# Designing a minibinder against alpha-ribazole phosphatase

The target is alpha-ribazole phosphatase from Clostridia.

Target sequence: MNNVILVRHGETAGNAAQRYIGTTNEPLSQEGAAALRTRVYPRADRLFVSPLLRCVQTAAILYPAQPYEVVPDLRECDFGHFEGKNYIELADDERYAAWLASDGHMPFPNGESREGFALRATDAFAASLAKCGEGESAAFVVHGGTIMAILERFARPARAFYDWHVPNGNGFVVRVLHGGTLEVEGTLW

Starting binder sequence: MSAVERLFKLFEEFEEEGKLNLEQVKEFLEIKRELKEQGDEEGLKIFYEKQEIIFKEMAKGLIS

This is the structural model for those sequences.
């Protein structure tokens, strides 16, 4: 049985501006990096990190000098036409208005489908977890979308995708159960 | 009902429900189209002020 934490990277300038930051490879803001340093995070035997700069920087802050594995398929969803924009900048985009009215269930135009994104992210999570020895703990430093996909697929009792949303630098403490489902013990803070 | 009056009615519904459904979004977009066709610049200013409030609230929690 493995204990796992899922960490959403620290805040970027795009996050502070409420922009959709998926493929955009921007760094943590000064404020985002500082906020991470104010909190204590659980230790982990294994560390898996999204390739995107904001996650690499977050991992370096939370687990200084600890070796980690870069896992490309844990990167955030490609938001397509919404990438790098916020609700003000999307005001005249009718696809965005429809997307909002669907509670975010519609696909991202010219981006990844939720199904395709979830499949690659959750397969990468499961494959990474399979590398852990019996009793080893793991930390995943990833994105909001990645966490939501993992927990939607594996958490029991089941909750809707966006119900797993957490602020930057927050995340979940989970226990891996027999059969590969996840028991959510709580948020990091 | 004028386009601006329909906008205020729709905003009241938004305030009661906290969101717009798909039919309400269609009406919202139709109101914008009518204001543009009429050249109602004051109506459009009001429209964009309300849109910012609505979209900010509806996007809350959906940004990842």
């Amino acid at each position: 049985m493995n204990n796992v934490i899922l960490v959403r990277h620290g805040e970027t300038a795009g996050n502070a501006a409420q922009r959709y930051i998926g493929t955009t490879n921007e760094p943590l803001s000064q404020e985002g990096a500082a906020a991470l340093r104010t909190r204590v995070y659980p230790r982990a035997d294994r560390l898996f990190v999204s390739p995107l700069l904001r996650c690499v920087q977050t991992a370096a802050i939370l687990y200084p000098a600890q070796p980690y594995e870069v896992v490309p398929d844990l990167r955030e969803c490609d938001f397509g036409h919404f990438e790098g924009k916020n609700y003000i900048e999307l005001a005249d985009d009718e696809r965005y208005a429809a997307w909002l009215a669907s509670d975010g269930h519609m696909p991202f135009p010219n981006g990844e489908s939720r199904e395709g994104f979830a499949l690659r992210a959750t397969d990468a999570f499961a494959a990474s977890l399979a590398k852990c020895g019996e009793g080893e703990s793991a930390a995943f430093v990833v994105h909001g979308g990645t966490i939501m996909a993992i927990l939607e697929r594996f958490a029991r009792p089941a909750r809707a995708f966006y119900d797993w949303h957490v602020p930057n630098g927050n995340g979940f403490v989970v226990r891996v159960l027999h059969g590969g489902t996840l028991e959510v013990e709580g948020t990091l803070w | 009902m004028s386009a601006v009056e329909r906008l205020f009615k729709l905003f009241e519904e938004f305030e009661e429900e906290g969101k717009l459904n798909l039919e309400q979004v269609k009406e919202f977009l139709e109101i914008k189209r009518e204001l543009k066709e009429q050249g109602d610049e004051e109506g459009l200013k009001i429209f964009y002020e309300k849109q910012e409030i609505i979209f900010k609230e509806m996007a809350k929690g959906l940004i990842s």

Every structure below, and every rise, fall or tie in binding, is a computed estimate and not a measurement.

## The loop before helix 2, and the faces of helices 2 and 3

The first mutant puts phenylalanine in place of both Leu20 and Leu62 of the binder. Leu20, in the loop before helix 2, only grazes the target's Ala101. Leu62, in the C-terminal tail, lies against the target's Trp99, Asp103 and Tyr162. The double mutant is predicted to bind the target far less avidly than the parent sequence, which stays as it was. Phe20 still only grazes Ala101, while Phe62 keeps Trp99 and Tyr162 but loses Asp103. The larger ring may fit the tail's site poorly, though the two changes are not separated.

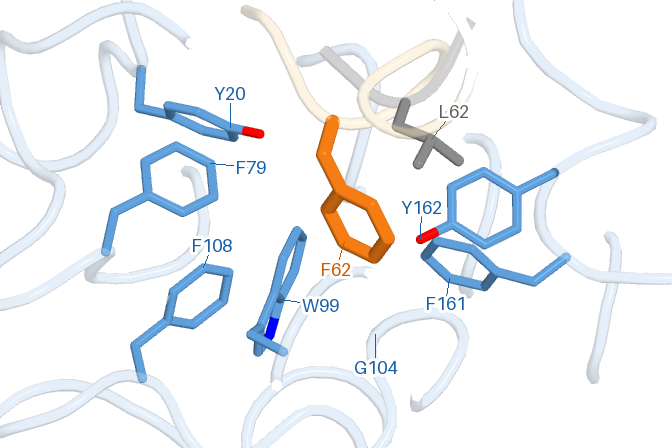
Phenylalanine (orange) in place of the binder's Leu62 (gray), with target residues including Trp99, Gly104 and Tyr162 in blue. The close-ups each come from a single predicted structure, whose polar contacts are dashed; only those that persist from model to model count as bonds in the text.

The next mutant has serine in place of Lys19 and valine in place of Ala59. Lys19, in the same loop, forms a salt bridge with the target's Asp103; Ala59, on helix 3, brushes Tyr20, Tyr87, Tyr96 and Leu100. With both changes introduced, the predicted affinity falls a long way, and the parent is kept. Ser19 makes no lasting contact, whereas Val59 settles against Leu100. Serine has no charge to offer Asp103, a plausible part of the loss.

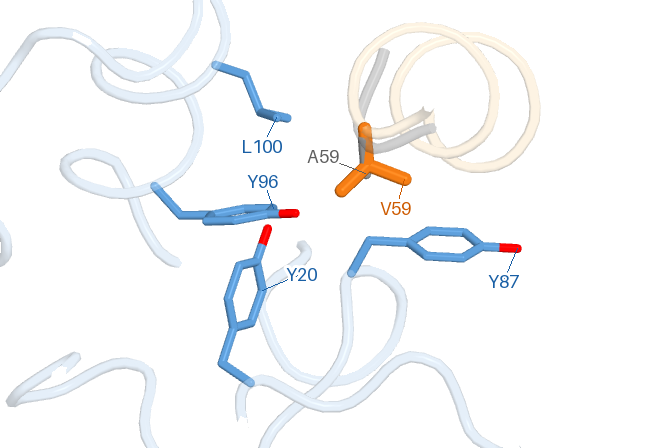
Valine in place of the binder's Ala59, near the target's Tyr20, Tyr87, Tyr96 and Leu100.

Now isoleucine replaces Leu29 and serine replaces Lys56. Leu29 sits on helix 2 against the target's Glu94, and Lys56 on helix 3 against Tyr87. Annotation for the binder: this pair of changes is predicted to make it bind the target much worse, so neither is carried forward. Both new side chains keep their old partners, but contacts from the unchanged Leu22 to Ala101 and Glu52 to Ile88 disappear. Serine's shorter reach may matter; the contacts do not settle it.

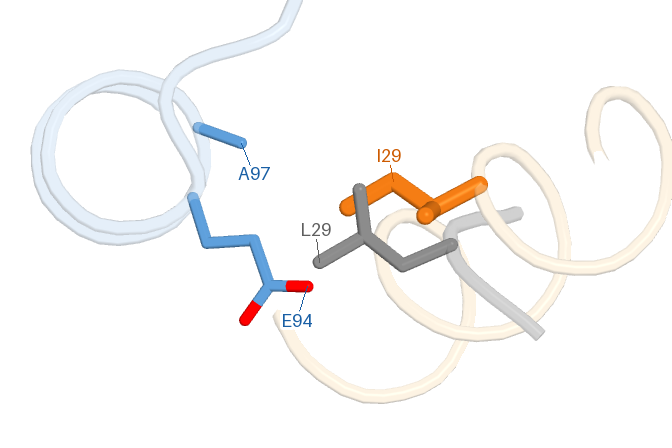
Isoleucine in place of the binder's Leu29, beside the target's Glu94 and Ala97.

Another mutant carries asparagine in place of Leu20 and lysine in place of Ala59. In the parent sequence, both residues make only glancing contact, Leu20 with Ala101 and Ala59 with the three tyrosines and Leu100. What this combination does, basically, is sharply reduce predicted binding, and the parent stands. The model cannot place either new side chain with confidence. A charged lysine probably suits the largely aromatic surroundings of position 59 poorly, but asparagine may share the blame.

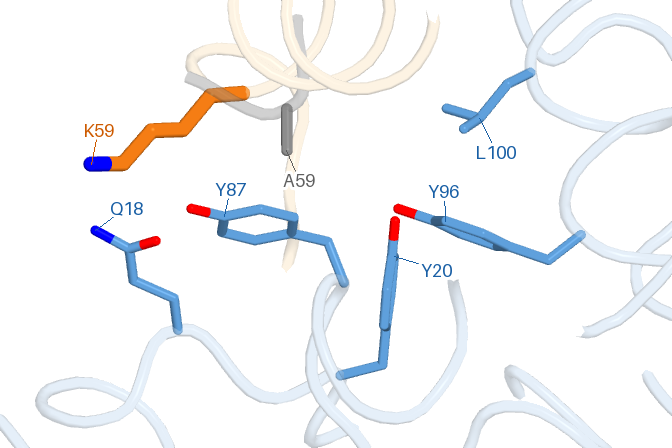
Lysine in place of the binder's Ala59, with the target's Gln18, Tyr20, Tyr87, Tyr96 and Leu100.

## The end of helix 3 and the central hydrophobic patch

Here alanine replaces Gly61 and methionine replaces Leu62. Gly61, at the end of helix 3, grazes the target's Tyr162 and His165; Leu62 touches Trp99, Asp103 and Tyr162. The resulting binder is predicted to underperform the parent sequence, which remains the reference. Ala61 now rests on His165 and Met62 adds Leu100, yet Lys19 loses its salt bridge with Asp103. That lost charge pairing may outweigh the added contacts.

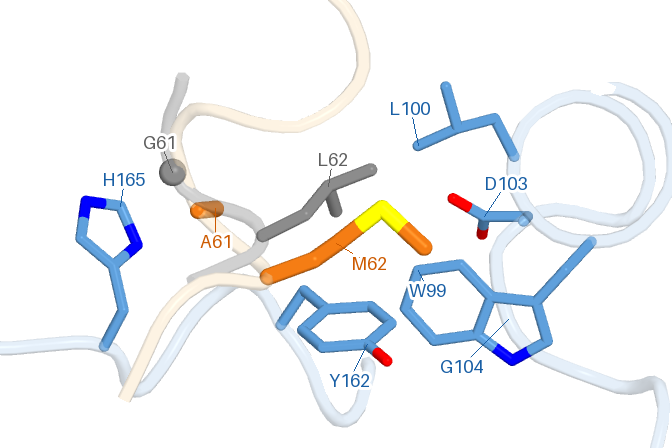
Alanine in place of the binder's Gly61 and methionine in place of Leu62, near the target's Trp99, Asp103, Tyr162 and His165.

The following mutant has valine in place of Leu22 and isoleucine in place of Phe55. Leu22, on helix 2, packs against the target's Ala98 and Ala101. Phe55, on helix 3, covers Tyr87, Ala91, Tyr96, Ala97 and Leu100. The predicted outcome, with the parent sequence as the point of comparison, is a heavy loss, and the parent is retained. Val22 keeps only Ala101, and Ile55 gives up Tyr96 and Ala97. Both replacements are smaller, which probably leaves the patch less well covered.

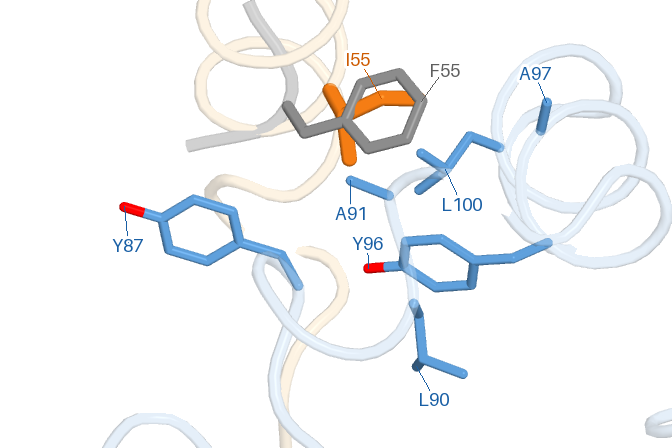
Isoleucine in place of the binder's Phe55, with the target's Tyr87, Ala91, Tyr96, Ala97 and Leu100.

In the next pair, tyrosine replaces Val25 and isoleucine replaces Leu62. Val25 faces the target's Ala97 and Ala101 from helix 2, while Leu62 holds its place by Trp99, Asp103 and Tyr162. The mutant is likely, by prediction, to bind far less avidly than the parent sequence, which is unchanged. Neither new side chain has a position the model trusts. Tyrosine may be too large beside the two alanines, but isoleucine's share is unknown.

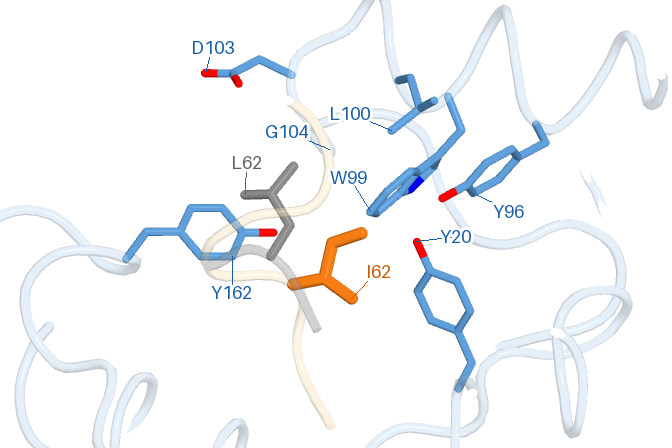
Isoleucine in place of the binder's Leu62, near the target's Trp99, Leu100, Asp103 and Tyr162.

A four-change mutant has isoleucine in place of Val25, alanine in place of Lys32, methionine in place of Phe55 and arginine in place of Lys56. Lys32, on helix 2, pairs with the target's Asp92 and hydrogen-bonds to the backbone of Ala91. Val25 and Phe55 cover the hydrophobic patch, and Lys56 lies on Tyr87. With these changes introduced, the predicted affinity drops steeply; none is kept. Ala32 touches nothing steadily, Ile25 loses Ala101, and Met55 loses Ala97. Arg56 stays on Tyr87. Removing the positive charge opposite Asp92 is one likely cause among several.

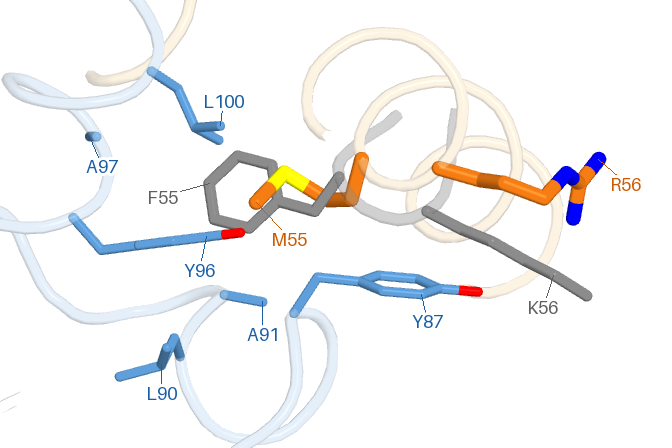
Methionine in place of the binder's Phe55 and arginine in place of Lys56, with the target's Tyr87, Ala91, Tyr96 and Leu100.

## The C-terminal tail and its pocket

This mutant combines isoleucine in place of Asn21, phenylalanine in place of Leu22, arginine in place of Lys32 and proline in place of Ser64. Asn21 grazes the target's Ala101, and Leu22 packs on Ala98 and Ala101. Lys32 pairs with Asp92, and Ser64, the last residue, rests on Gly144. Annotation for the binder: the set is predicted to make it bind the target no differently, and the parent is not replaced. Ile21 still only grazes Ala101. Phe22 adds Ser102 and Met106, Arg32 keeps Asp92 and adds Glu94, and Pro64 reaches Tyr20, Phe79 and Met148. Why the extra contacts bring no net benefit is unclear.

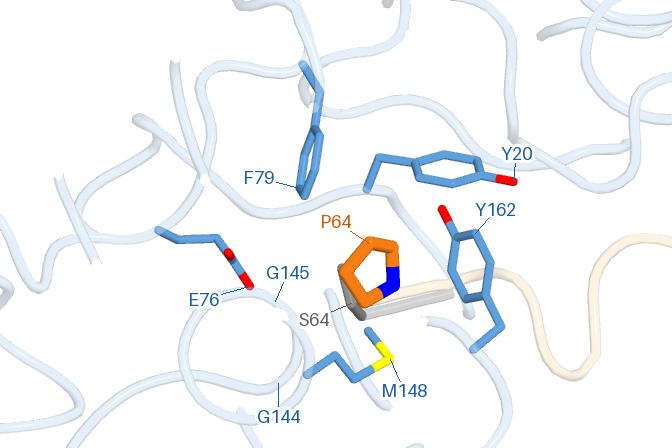
Proline in place of the binder's Ser64, near the target's Tyr20, Phe79, Gly144 and Met148.

Valine again replaces Ala59, this time with tryptophan in place of Ser64. Ala59 brushes the target's tyrosines and Leu100; Ser64 touches only Gly144. What the two changes do, basically, is boost predicted binding, and both carry forward into a new parent sequence. Val59 still makes only light contact. Trp64 fills a pocket lined by Cys77, Phe79, Phe108, Phe117, Met148, Phe161 and Tyr162, and hydrogen-bonds to Tyr162. A large aromatic side chain plausibly suits that lining. Since Val59 also appeared in the failed pair with Ser19, the loss of Lys19 looks the likelier cause there.

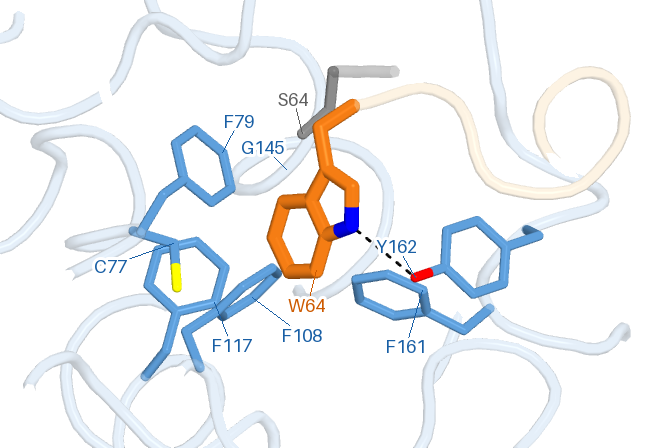
Tryptophan in place of the binder's Ser64, with the target's Phe79, Phe108, Phe117, Phe161 and Tyr162.

Next come glutamate in place of Gln51, leucine in place of Phe55, histidine in place of Lys56 and phenylalanine in place of Leu62. Gln51 lies on the target's Ala91, Phe55 spans the hydrophobic patch and Lys56 meets Tyr87. Leu62 now touches Trp99, Leu100, Asp103, Gly104 and Tyr162. This binder is predicted to underperform the parent sequence by a wide margin, so the parent holds. Glu51 brings a negative charge close to Asp92, Leu55 keeps only Tyr87 and Ala91, His56 barely meets Tyr87, and Phe62 loses Leu100 and Gly104. Charge repulsion and the lost aromatic ring are both plausible causes.

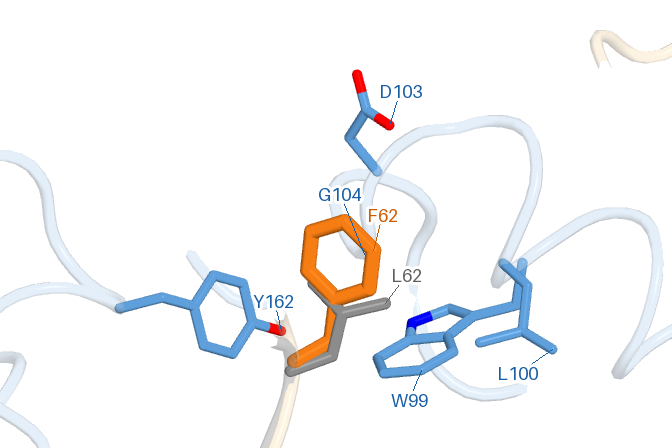
Phenylalanine in place of the binder's Leu62, near the target's Trp99, Leu100, Asp103, Gly104 and Tyr162.

Two tail residues change together: glutamine in place of Ile63 and isoleucine in place of Trp64. Ile63 packs on the target's His165, and Trp64 occupies the aromatic pocket. The predicted outcome, with the parent sequence as the point of comparison, is a loss, and Trp64 stays. Gln63 keeps His165, but Ile64 retains only Phe79, Met148 and Tyr162, plus a hydrogen bond from its backbone to Arg8. The smaller, non-aromatic side chain probably fills the pocket less well.

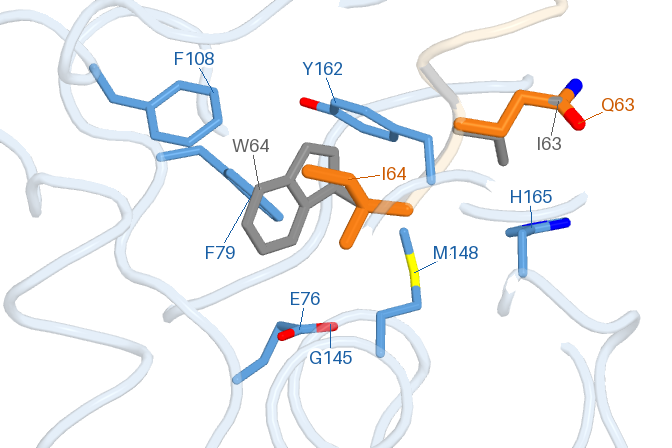
Glutamine in place of the binder's Ile63 and isoleucine in place of Trp64, with the target's Phe79, Met148, Tyr162 and His165.

## The tail beside His165, and the outer faces of the helices

Lysine now replaces Leu20 and tyrosine replaces Ile63. Leu20 still only grazes the target's Ala101, and Ile63 packs on His165. The mutant is likely, by prediction, to bind far less avidly than the parent sequence, which is kept. Both new side chains hold the same contacts as before, while the unchanged Phe55 loses Tyr87. The contacts do not explain so large a drop.

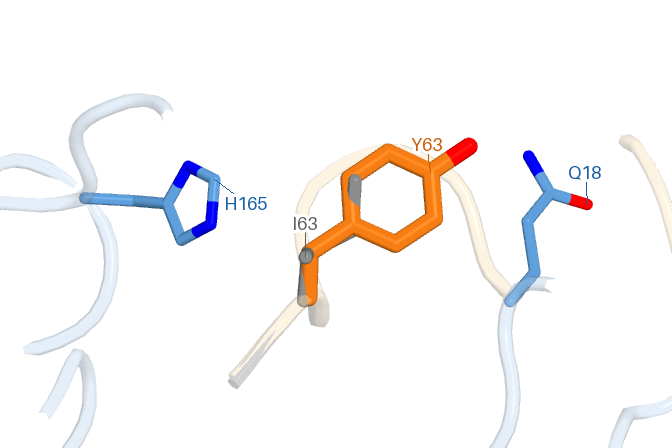
Tyrosine in place of the binder's Ile63, near the target's Gln18 and His165.

The tail changes again, with valine in place of Leu62 and arginine in place of Ile63. Leu62 touches the target's Trp99, Leu100, Asp103, Gly104 and Tyr162, and Ile63 rests on His165. With both introduced, the predicted affinity rises, and the pair joins the parent sequence. Val62 gives up only Leu100, and Arg63 stays on His165. The contact list shows no clear source for the gain.

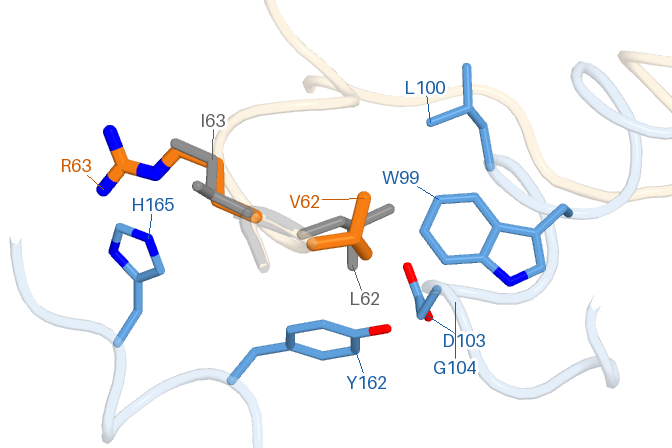
Valine in place of the binder's Leu62 and arginine in place of Ile63, with the target's Trp99, Asp103, Tyr162 and His165.

A further mutant has glutamate in place of Lys26, arginine in place of Tyr48, tyrosine in place of Val59 and lysine in place of Gly61. Lys26, on helix 2, makes no steady contact. Tyr48, on helix 3, hydrogen-bonds to the target's Asp92, Val59 brushes its tyrosines and Leu100, and Gly61 grazes Tyr162. Annotation for the binder: the four changes are predicted to make it bind the target better, and all become part of the parent sequence. Tyr59 now packs on Gln18, Tyr20 and Tyr87, while Arg48 loses Asp92. Glu26 and Lys61 add no firm contact. The larger aromatic at position 59 is a plausible contributor, not a proven one.

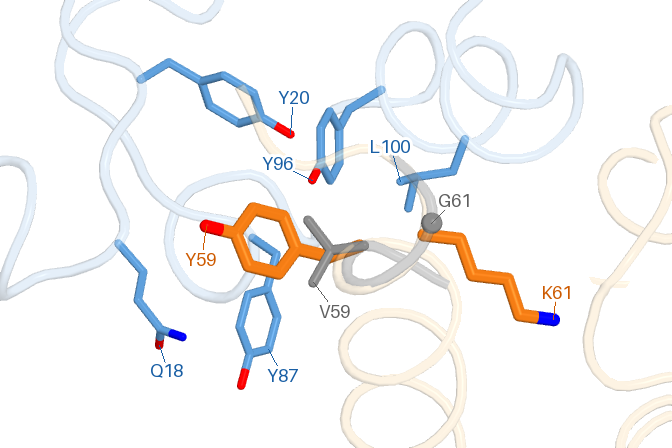
Tyrosine in place of the binder's Val59 and lysine in place of Gly61, near the target's Gln18, Tyr20, Tyr87 and Leu100.

Glutamate in place of Arg33 is paired with glycine in place of Gln51. Arg33, on helix 2, forms a salt bridge with the target's Glu94; Gln51, on helix 3, hydrogen-bonds to the backbone of Ala91. What this pair does, basically, is greatly reduce predicted binding, and the parent sequence stands. Neither new residue keeps a steady contact. Glutamate would tend to repel Glu94, and glycine has no side chain to replace glutamine's hydrogen bond.

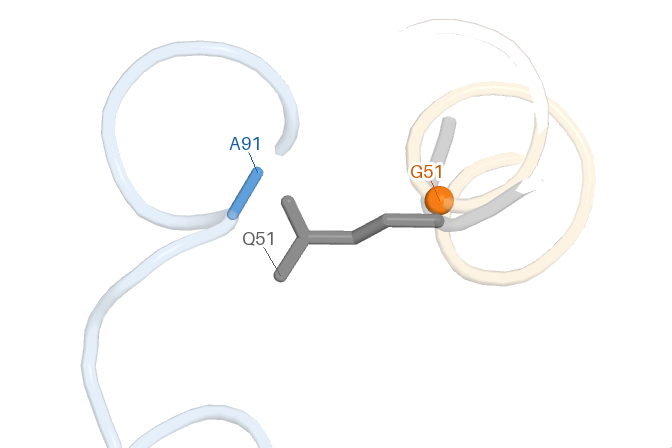
Glycine in place of the binder's Gln51, beside the target's Ala91.

## The finished interface

The best design is therefore the parent sequence that carries Glu26, Arg48, Tyr59, Lys61, Val62, Arg63 and Trp64. It is predicted to bind far better than the starting binder.

Final binder sequence: MSAVERLFKLFEEFEEEGKLNLEQVEEFLEIKRELKEQGDEEGLKIFREKQEIIFKEMYKKVRW

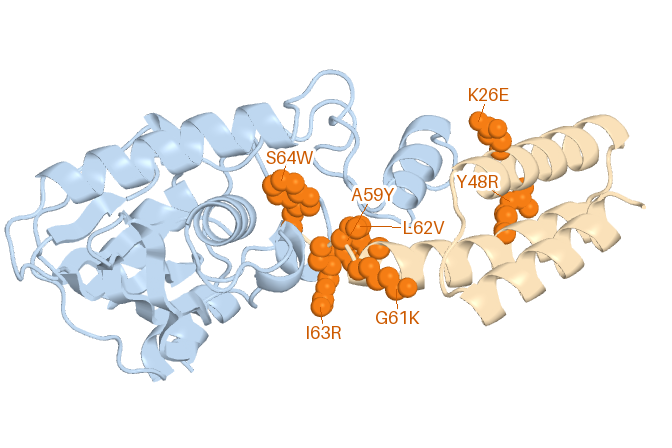
The whole final complex, with the target in pale blue, the binder in pale orange, and the side chains that differ from the start as orange spheres.

## What this target wants from a binder

The predictions favor a large aromatic at the binder's last position, where Trp64 fills the pocket around Phe79, Phe108, Phe117 and Tyr162. Isoleucine there came with a loss and proline with no change, each alongside other changes.

On helix 3, they favor keeping Phe55 over the patch formed by Tyr87, Ala91, Tyr96, Ala97 and Leu100. Isoleucine, methionine and leucine each covered less of it, always in mutants that fared far worse. Position 59 appears to accept valine or tyrosine; lysine appeared only in a poor pair.

The acidic rim calls for positive charge: Lys19 for Asp103, Lys32 for Asp92 and Arg33 for Glu94. Arginine seems tolerable at position 32. Gln51 is best left alone, since both glutamate and glycine came with large losses.

Beside Ala97, Ala98 and Ala101, modest hydrophobic residues such as Leu22 and Val25 are the safe choice, although phenylalanine at position 22 was tolerated in a neutral mutant. In the tail, Val62 with Arg63 is the favored pair, for reasons the contacts leave open. Phenylalanine at position 62 is worth avoiding, having appeared in two mutants with large predicted losses.

Most changes were tested in company, so these preferences are leads to be tested singly.